The target was a cyanovirin-N domain-containing protein from Penicillium. Its site combined a run of hydrophobic side chains near the C-terminus with acidic residues on the surrounding strands and loops.

Target sequence: MAFQKTACGVHLDAQPGATTLIATCNNDEGSGLETALVLDDYLGNEDGHLTWGGHGFSQKARNMSVSSEGPNHDPILHVDLAGPDGKYTTSDIDLAEHIANIDGELVVLPL

Starting minibinder, 91 residues: NNLSPKERQEVRNALNFFRLAVKAFKRRAKKWKAEAAGGGKKGERRLQRRKRKLARAWLDFYQRELAKAKEPQLRKVYQDAVAYFERALAQ

Backbone model:
């Protein structure tokens, strides 16, 4: 389920190596709960590219943001990541690919 | 015993991902258990509802992967994952 459809206030708390996705998610009773998910536990930097299942993506990252894109308001993470040569490249990922709202909590799920 | 290098890597990737799945599930269940500690019977029901939703999502994923897998060693990994999350649902 696309978590953004039952959430608002989606943003990042940028801390190198511990960057956190923050949102207010509706629980099963319809109440909005503040919830957080440490993205660095689940996202890595593989040669300048965001990778699900890795870790620590934000240790050498720049220009991080989350935007609401397209007709489904997809929560796209934008970040510049250092590659093996030290050069930064822009990488994007749809956070809803593997993040869901379960009863007011952000959790990682497979596709 | 005669897996190609590609097949061995696929099995290792599946094992690593299963380990991550279990870690993610246990971490959330532990957090939810701590939150439920002061909530009495309502807190316990909320804990169990959340755990079941999460375990169901992982179980559905691994059942789909098992249905697609042909290599016996890969099937064994997915069978173990299915069994793990079936047990989690039964609690």
């Amino acid at each position: 389920m696309a978590f953004q459809k039952t959430a608002c206030g989606v943003h990042l708390d940028a801390q190198p190596g511990a960057t956190t996705l923050i949102a207010t998610c509706n629980n099963d009773e319809g109440s909005g709960l503040e919830t957080a998910l440490v993205l660095d536990d689940y996202l890595g930097n593989e040669d300048g590219h965001l990778t699900w299942g890795g870790h620590g993506f934000s240790q050498k990252a720049r220009n991080m943001s989350v935007s609401s894109e397209g007709p489904n308001h997809d929560p796209i993470l934008h970040v510049d990541l250092a590659g093996p040569d030290g050069k930064y490249t822009t990488s994007d990922i749809d956070l809803a690919e593997h993040i869901a709202n379960i009863d007011g909590e952000l959790v990682v799920l497979p596709l | 015993n005669n897996l190609s290098p590609k097949e061995r890597q696929e099995v290792r990737n599946a094992l690593n991902f299963f380990r991550l799945a279990v870690k993610a599930f246990k971490r959330r269940a532990k957090k939810w258990k701590a939150e439920a500690a002061g909530g009495g019977k309502k807190g316990e029901r909320r804990l169990q509802r959340r755990k079941r939703k999460l375990a169901r999502a992982w179980l559905d994923f691994y059942q789909r992967e098992l249905a697609k897998a042909k290599e016996p060693q890969l099937r064994k990994v997915y069978q173990d994952a299915v069994a793990y999350f079936e047990r989690a649902l039964a609690q």

All structures and binding effects described here were computed, not measured. In the starting model, binder helix 2 laid Leu54, Ala57, Trp58 and Phe61 along a nonpolar strip formed by target Ile102, Val107, Leu109 and Pro110. Basic side chains on binder helices 1 and 2 paired with target Asp28, Glu29, Asp41, Asp103 and Glu105. Each candidate was made by mutating the best binder so far, called the reference, and was compared with it.

The first candidate combined Trp32Arg with Phe61Tyr and ranked worse. In the reference, Trp32 on helix 1 rested against target Glu105 and Val107, and Phe61 on helix 2 against target Pro110. The candidate could not be placed reliably, so its contacts were unknown, and neither mutation could be blamed alone.

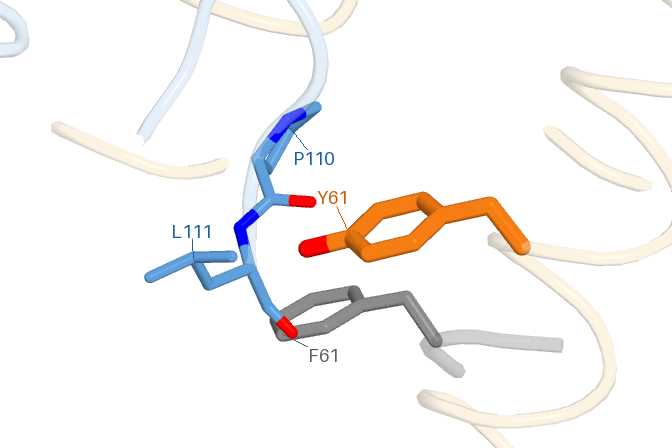
Phe61Tyr is shown beside target Pro110 and Leu111, with the old side chain gray, the new one orange and target residues blue. Only one of the repeated predictions is pictured each time, with dashes for its possible hydrogen bonds; the discussion ignores those that don't recur across predictions.

Glu35Phe, on helix 1, scored below the reference. The glutamate had sat near target Glu105, so an uncharged ring might have been expected to relieve repulsion, but no dependable binding geometry emerged to show what it did.

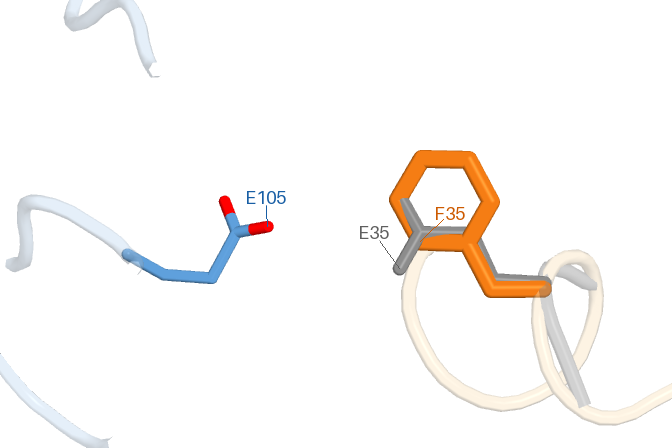
Glu35Phe is shown near target Glu105, with the candidate laid onto the reference pose.

Together, Leu20Thr and Arg50His were predicted to impair binding. Binder Leu20, on helix 1, had only grazed target Gly53. Binder Arg50, on helix 2, had lain against target Asp103, forming a salt bridge and a hydrogen bond to its backbone. Histidine is shorter and mostly neutral, which suggested a cause, though the pose was uncertain and the mutations were not separated.

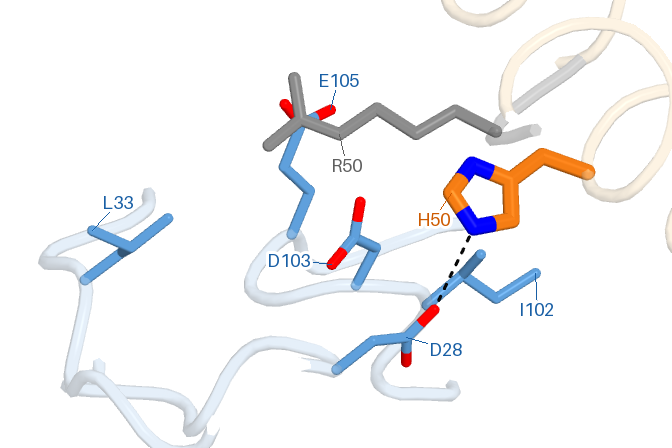
Arg50His is shown among target Asp28, Leu33, Ile102, Asp103 and Glu105.

The pair Ala24Leu and Arg49Lys came out behind in the prediction. Ala24 on binder helix 1 had brushed target Tyr42, while Arg49 on helix 2 had formed salt bridges with target Asp28 and Asp103. Leucine adds bulk, and lysine keeps the charge but loses arginine's forked tip. Without a trustworthy model, either could have been responsible.

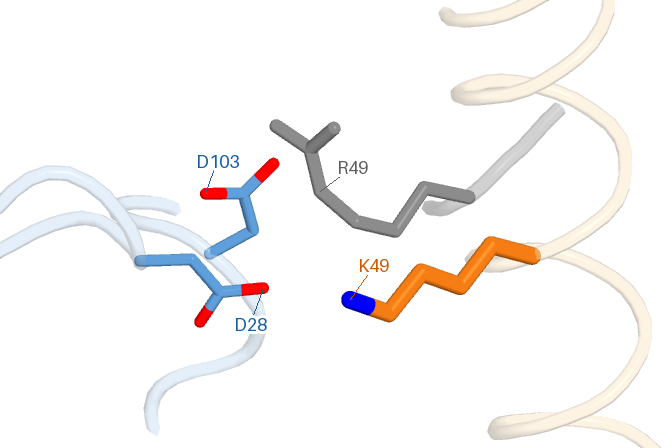
Arg49Lys is shown with target Asp28 and Asp103.

Arg46Asn, on helix 2, was computed to be unfavorable. The arginine had formed a salt bridge with Glu29 in a target loop. The new contacts were unresolved, but a short, neutral amide cannot supply that charge pairing, which plausibly explained the loss.

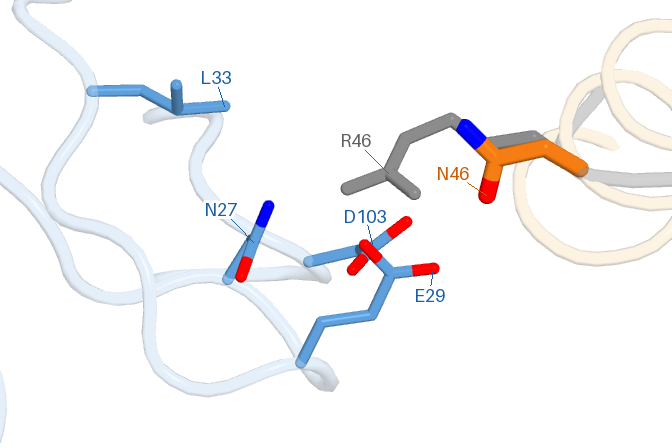
Arg46Asn is shown with target Asn27, Glu29, Leu33 and Asp103.

Trp32Leu ranked worse than the reference. Leucine is still hydrophobic, but it may have been too small to cover target Glu105 and Val107 as the broad indole ring had. This remained an inference, since the candidate's placement was unreliable.

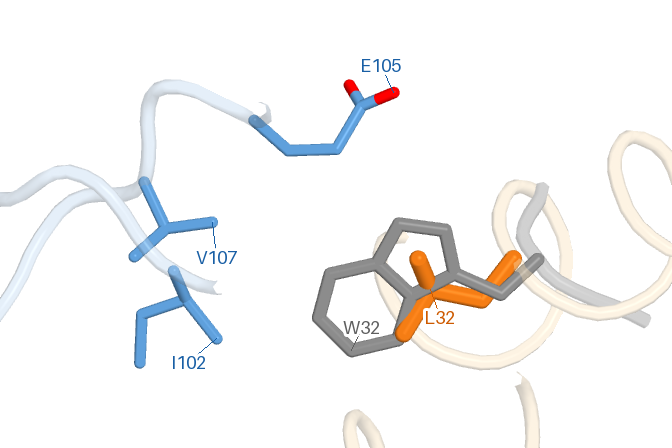
Trp32Leu is overlaid on the reference pose beside target Ile102, Glu105 and Val107.

With Trp58Tyr, the binder scored below the reference. Its tryptophan had lain on target Leu109 and Pro110. Tyrosine offers a smaller ring and a polar hydroxyl, perhaps a poorer match for that nonpolar surface, although no firm pose was available to check.

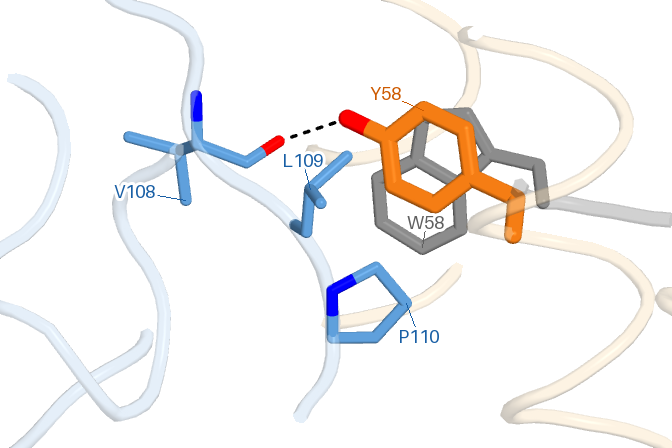
Trp58Tyr is shown against target Val108, Leu109 and Pro110.

Glu35Arg was predicted to impair binding. On paper, reversing the charge could have turned repulsion from target Glu105 into a salt bridge. The prediction gave no convincing complex, and the starting contacts did not explain the result.

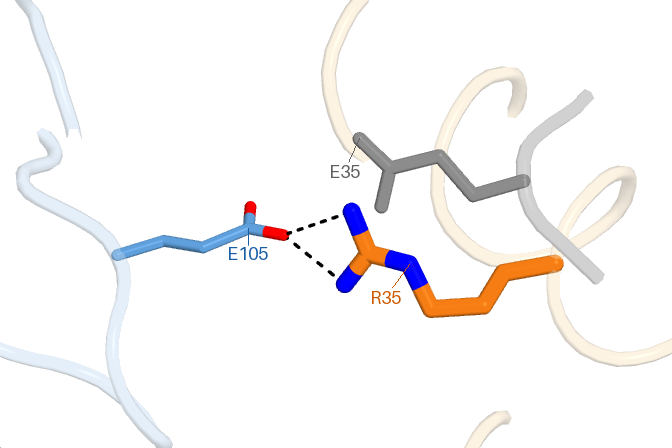
Glu35Arg is shown next to target Glu105.

Ala57Ile came out behind in the prediction. The alanine's methyl group on helix 2 had sat against target Leu109. A branched isoleucine might have crowded that contact or suited the helix less well, but the geometry was too uncertain to tell.

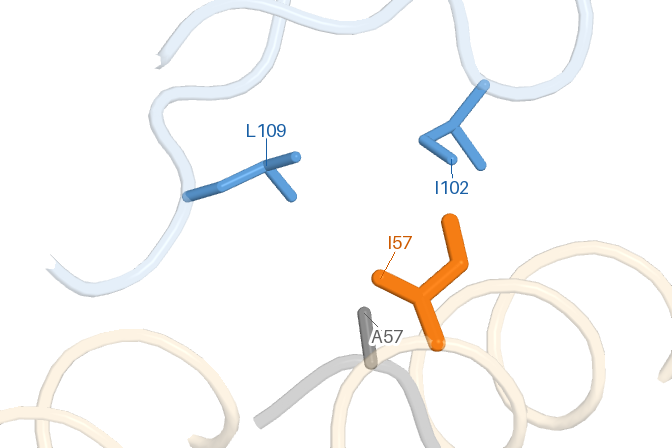
Ala57Ile is shown with target Ile102 and Leu109.

The candidate carrying Glu35Asn ranked worse, and it too lacked a reliable pose. Aromatic, positive and neutral polar replacements had now all removed the like charge beside target Glu105, and all had lost. An apparent repulsion in a model was evidently not enough to identify a useful mutation.

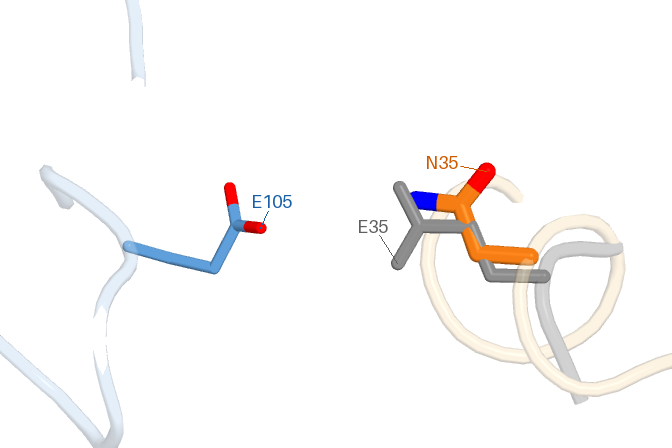
Glu35Asn is superimposed on the reference pose near target Glu105.

Trp58Gln was computed to be unfavorable. A flexible polar amide replaced the ring that had covered target Leu109 and Pro110, and its contacts could not be assigned. Taken with the tyrosine result, this suggested that the position benefited from tryptophan's large nonpolar face.

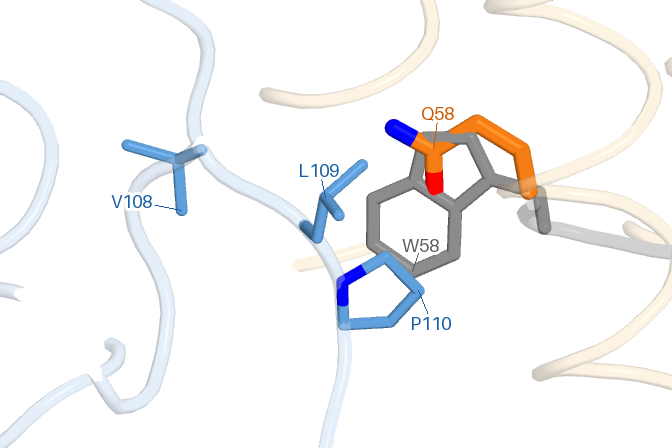
Trp58Gln is shown beside target Val108, Leu109 and Pro110.

Arg28Trp, on helix 1, scored below the reference. The arginine had hydrogen-bonded to the backbone of target Ala36 and Leu106, formed a salt bridge with target Glu105 and leaned on target Val107. A rigid, bulky indole may have been hard to accommodate there, though the prediction settled on no clear arrangement.

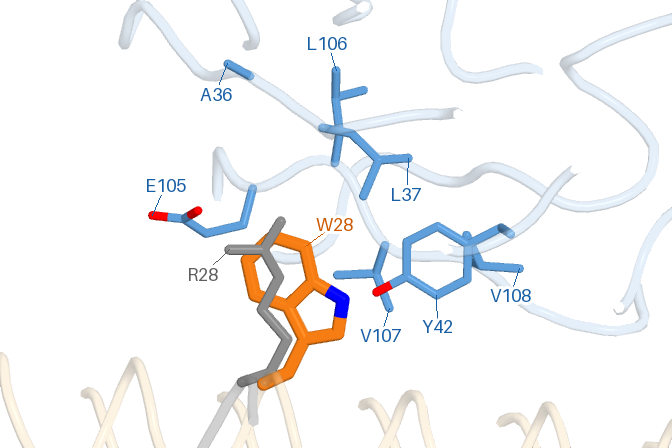
Arg28Trp is shown among target residues including Ala36, Glu105, Leu106 and Val107.

Combining Ala57Trp with Arg64Phe gave a candidate that ranked worse. On binder helix 2, Ala57 had touched target Leu109, whereas Arg64 had no consistent partner. Crowding at position 57 would agree with the isoleucine result, but the second mutation and a doubtful pose left the cause open. The starting design was still the reference.

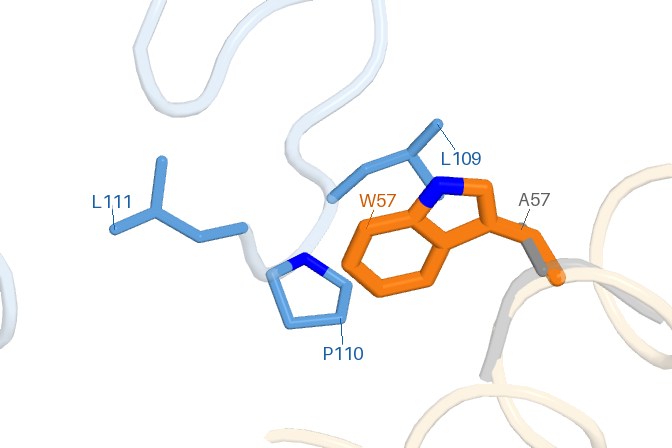
Ala57Trp is laid onto the reference pose beside target Leu109, Pro110 and Leu111.

Arg28Ile ranked far better and became the reference. Isoleucine gave up the arginine's hydrogen bonds and salt bridge and simply rested against target Glu105, and the binder shifted on the target. Earlier in helix 1, binder Asn13 gained contact with target Gly53, and binder Phe17 with target Tyr42 and Trp52. Binder Arg27 lost its salt bridge to target Asp41, binder Trp32 left target Val107, and binder Glu35 no longer lay near target Glu105. A compact hydrophobic side chain probably let the helix settle in a way that neither arginine nor tryptophan allowed, so much of the benefit may have arisen far from the mutation.

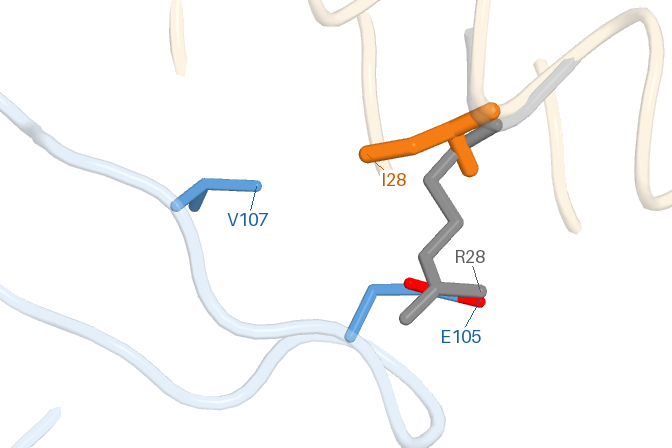
Arg28Ile is shown with target Glu105 and Val107, with the old binder laid onto the new pose.

Made with Ile28 in place, Arg50Lys was predicted to impair binding. Lysine still touched target Asp103 but made neither the salt bridge nor the backbone hydrogen bond, and binder Asn13 lost contact with target Gly53. Positive charge alone seemed insufficient, probably because arginine's reach and multiple hydrogen-bond donors let it engage side chain and backbone together.

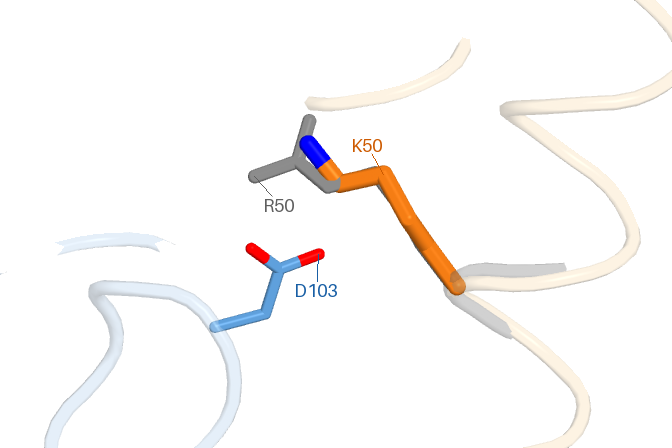
Arg50Lys is shown against target Asp103.

Phe17Leu came out ahead in the prediction and was carried forward with Ile28. Phenylalanine had contacted target Tyr42, Trp52, Gly53, Val108 and Pro110, of which leucine kept Trp52, Gly53 and Pro110. Binder Asn16 gained a hydrogen bond to the backbone of target Gly53, while binder Leu20 lost contact with target Asp41. The smaller hydrophobic residue may have let helix 1 fit more closely against the target's glycine loop, despite touching less itself.

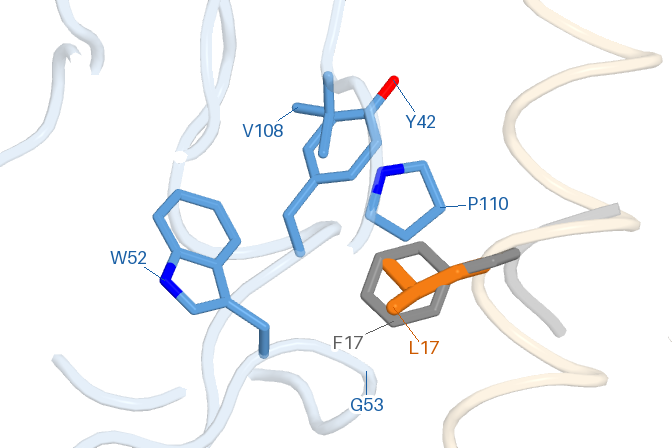
Phe17Leu is shown among target Tyr42, Trp52, Gly53, Val108 and Pro110.

Arg46Asn with Arg50Leu scored far below the reference. Binder position 46 lost its salt bridge to target Glu29 and only skimmed target Asp103. Binder Leu50 lay against that aspartate without the former salt bridge or hydrogen bond. The pose moved, bringing binder Leu20, Arg27 and Ile28 into contact with target Gly53, Asp41 and Val107, respectively. Meanwhile, binder Asn13 and Asn16 let go of target Gly53, and binder Leu17 left target Trp52. The two arginines thus appeared to help position the whole binder, though their shares of this large loss could not be separated.

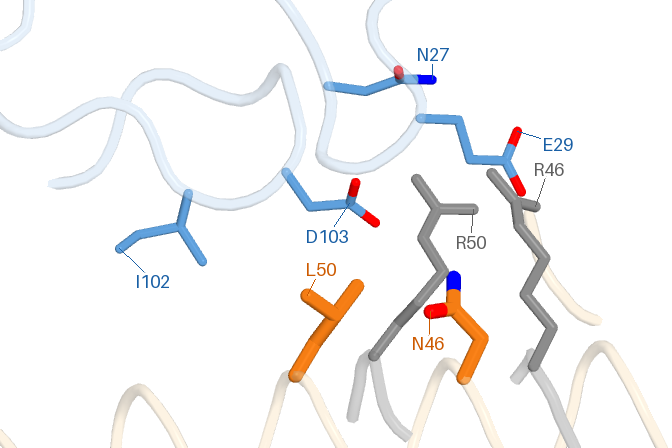
Arg50Leu and Arg46Asn are shown with target Asn27, Glu29, Ile102 and Asp103.

Leu17Asn was computed to be unfavorable, so leucine stayed. Asparagine retained target Pro110 but lost target Trp52 and Gly53. Binder Asn13 and Asn16 also parted from that glycine, and binder Phe61 from target Leu109. Since asparagine is close to leucine in size, the position seemed to need nonpolar character as well as moderate bulk.

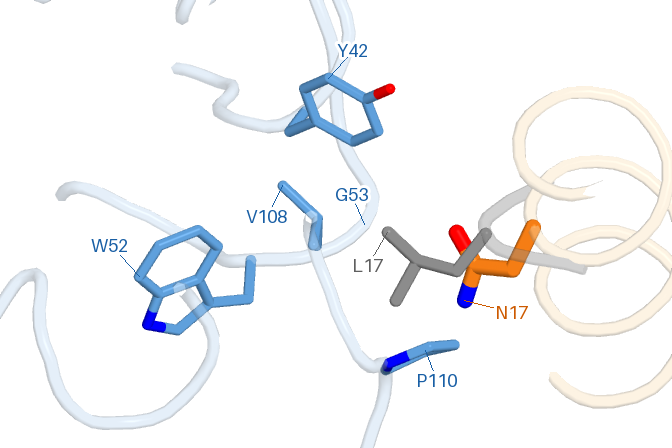
Leu17Asn is shown with target Tyr42, Trp52, Gly53, Val108 and Pro110.

Gln9Arg and Phe61Gly together were predicted to improve binding, and both were kept. Near the start of helix 1, binder Gln9 had merely touched target Glu46, whereas arginine formed a salt bridge with it. Binder Phe61 had covered target Leu109, Pro110 and Leu111, while glycine scarcely reached Pro110. Binder Ala57 gained contact with target Leu109, and binder Leu17 lost target Pro110. The gain could have come from the new charge pair, from helix 2 settling once the ring was gone, or from both, as neither mutation was tested alone.

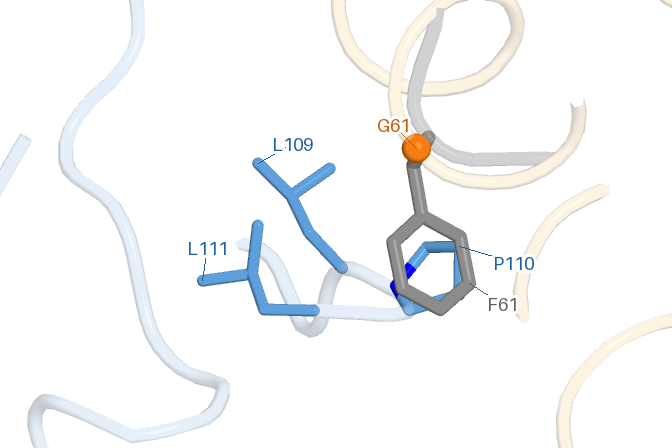
Phe61Gly is shown beside target Leu109, Pro110 and Leu111.

The best design overall carried Gln9Arg, Phe17Leu, Arg28Ile and Phe61Gly. It ranked far better than the start, and its interface was predicted with confidence.

Final sequence: NNLSPKERREVRNALNLFRLAVKAFKRIAKKWKAEAAGGGKKGERRLQRRKRKLARAWLDGYQRELAKAKEPQLRKVYQDAVAYFERALAQ

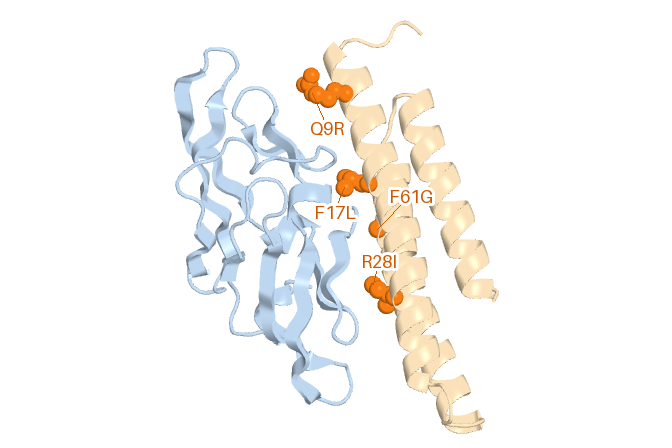
The whole final complex is shown with the target pale blue, the binder pale orange and the side chains that differ from the start as orange spheres.

For this target, the predictions favored hydrophobic contacts bordered by positive charges. On binder helix 1, they preferred a compact isoleucine at position 28 against target Glu105, with Lys31 and Trp32 alongside, and a medium-sized leucine at position 17 against target Trp52 and Gly53. Binder Asn16 supplied a hydrogen bond to that glycine's backbone. On helix 2, they favored a small Ala57 and a broad Trp58 over the target's nonpolar strip, with binder Leu54 on target Ile102 and binder Tyr62 and Glu65 around target Pro110. The charged border paired binder Arg46, Arg50 and Lys53 with target Glu29, Asp103 and Asp28, respectively. Binder Arg9, facing target Glu46, and Gly61 were supported only as a pair.

The predictions argued against replacing binder Arg46 or Arg50, even with lysine in the latter case, and against shrinking either interface tryptophan, enlarging Ala57, or placing tryptophan at position 28 or a polar amide at 17. Replacing binder Glu35 never helped. The evidence for positions 32, 35, 57 and 58 came from before the pose shifted, so those preferences were less certain for the final design.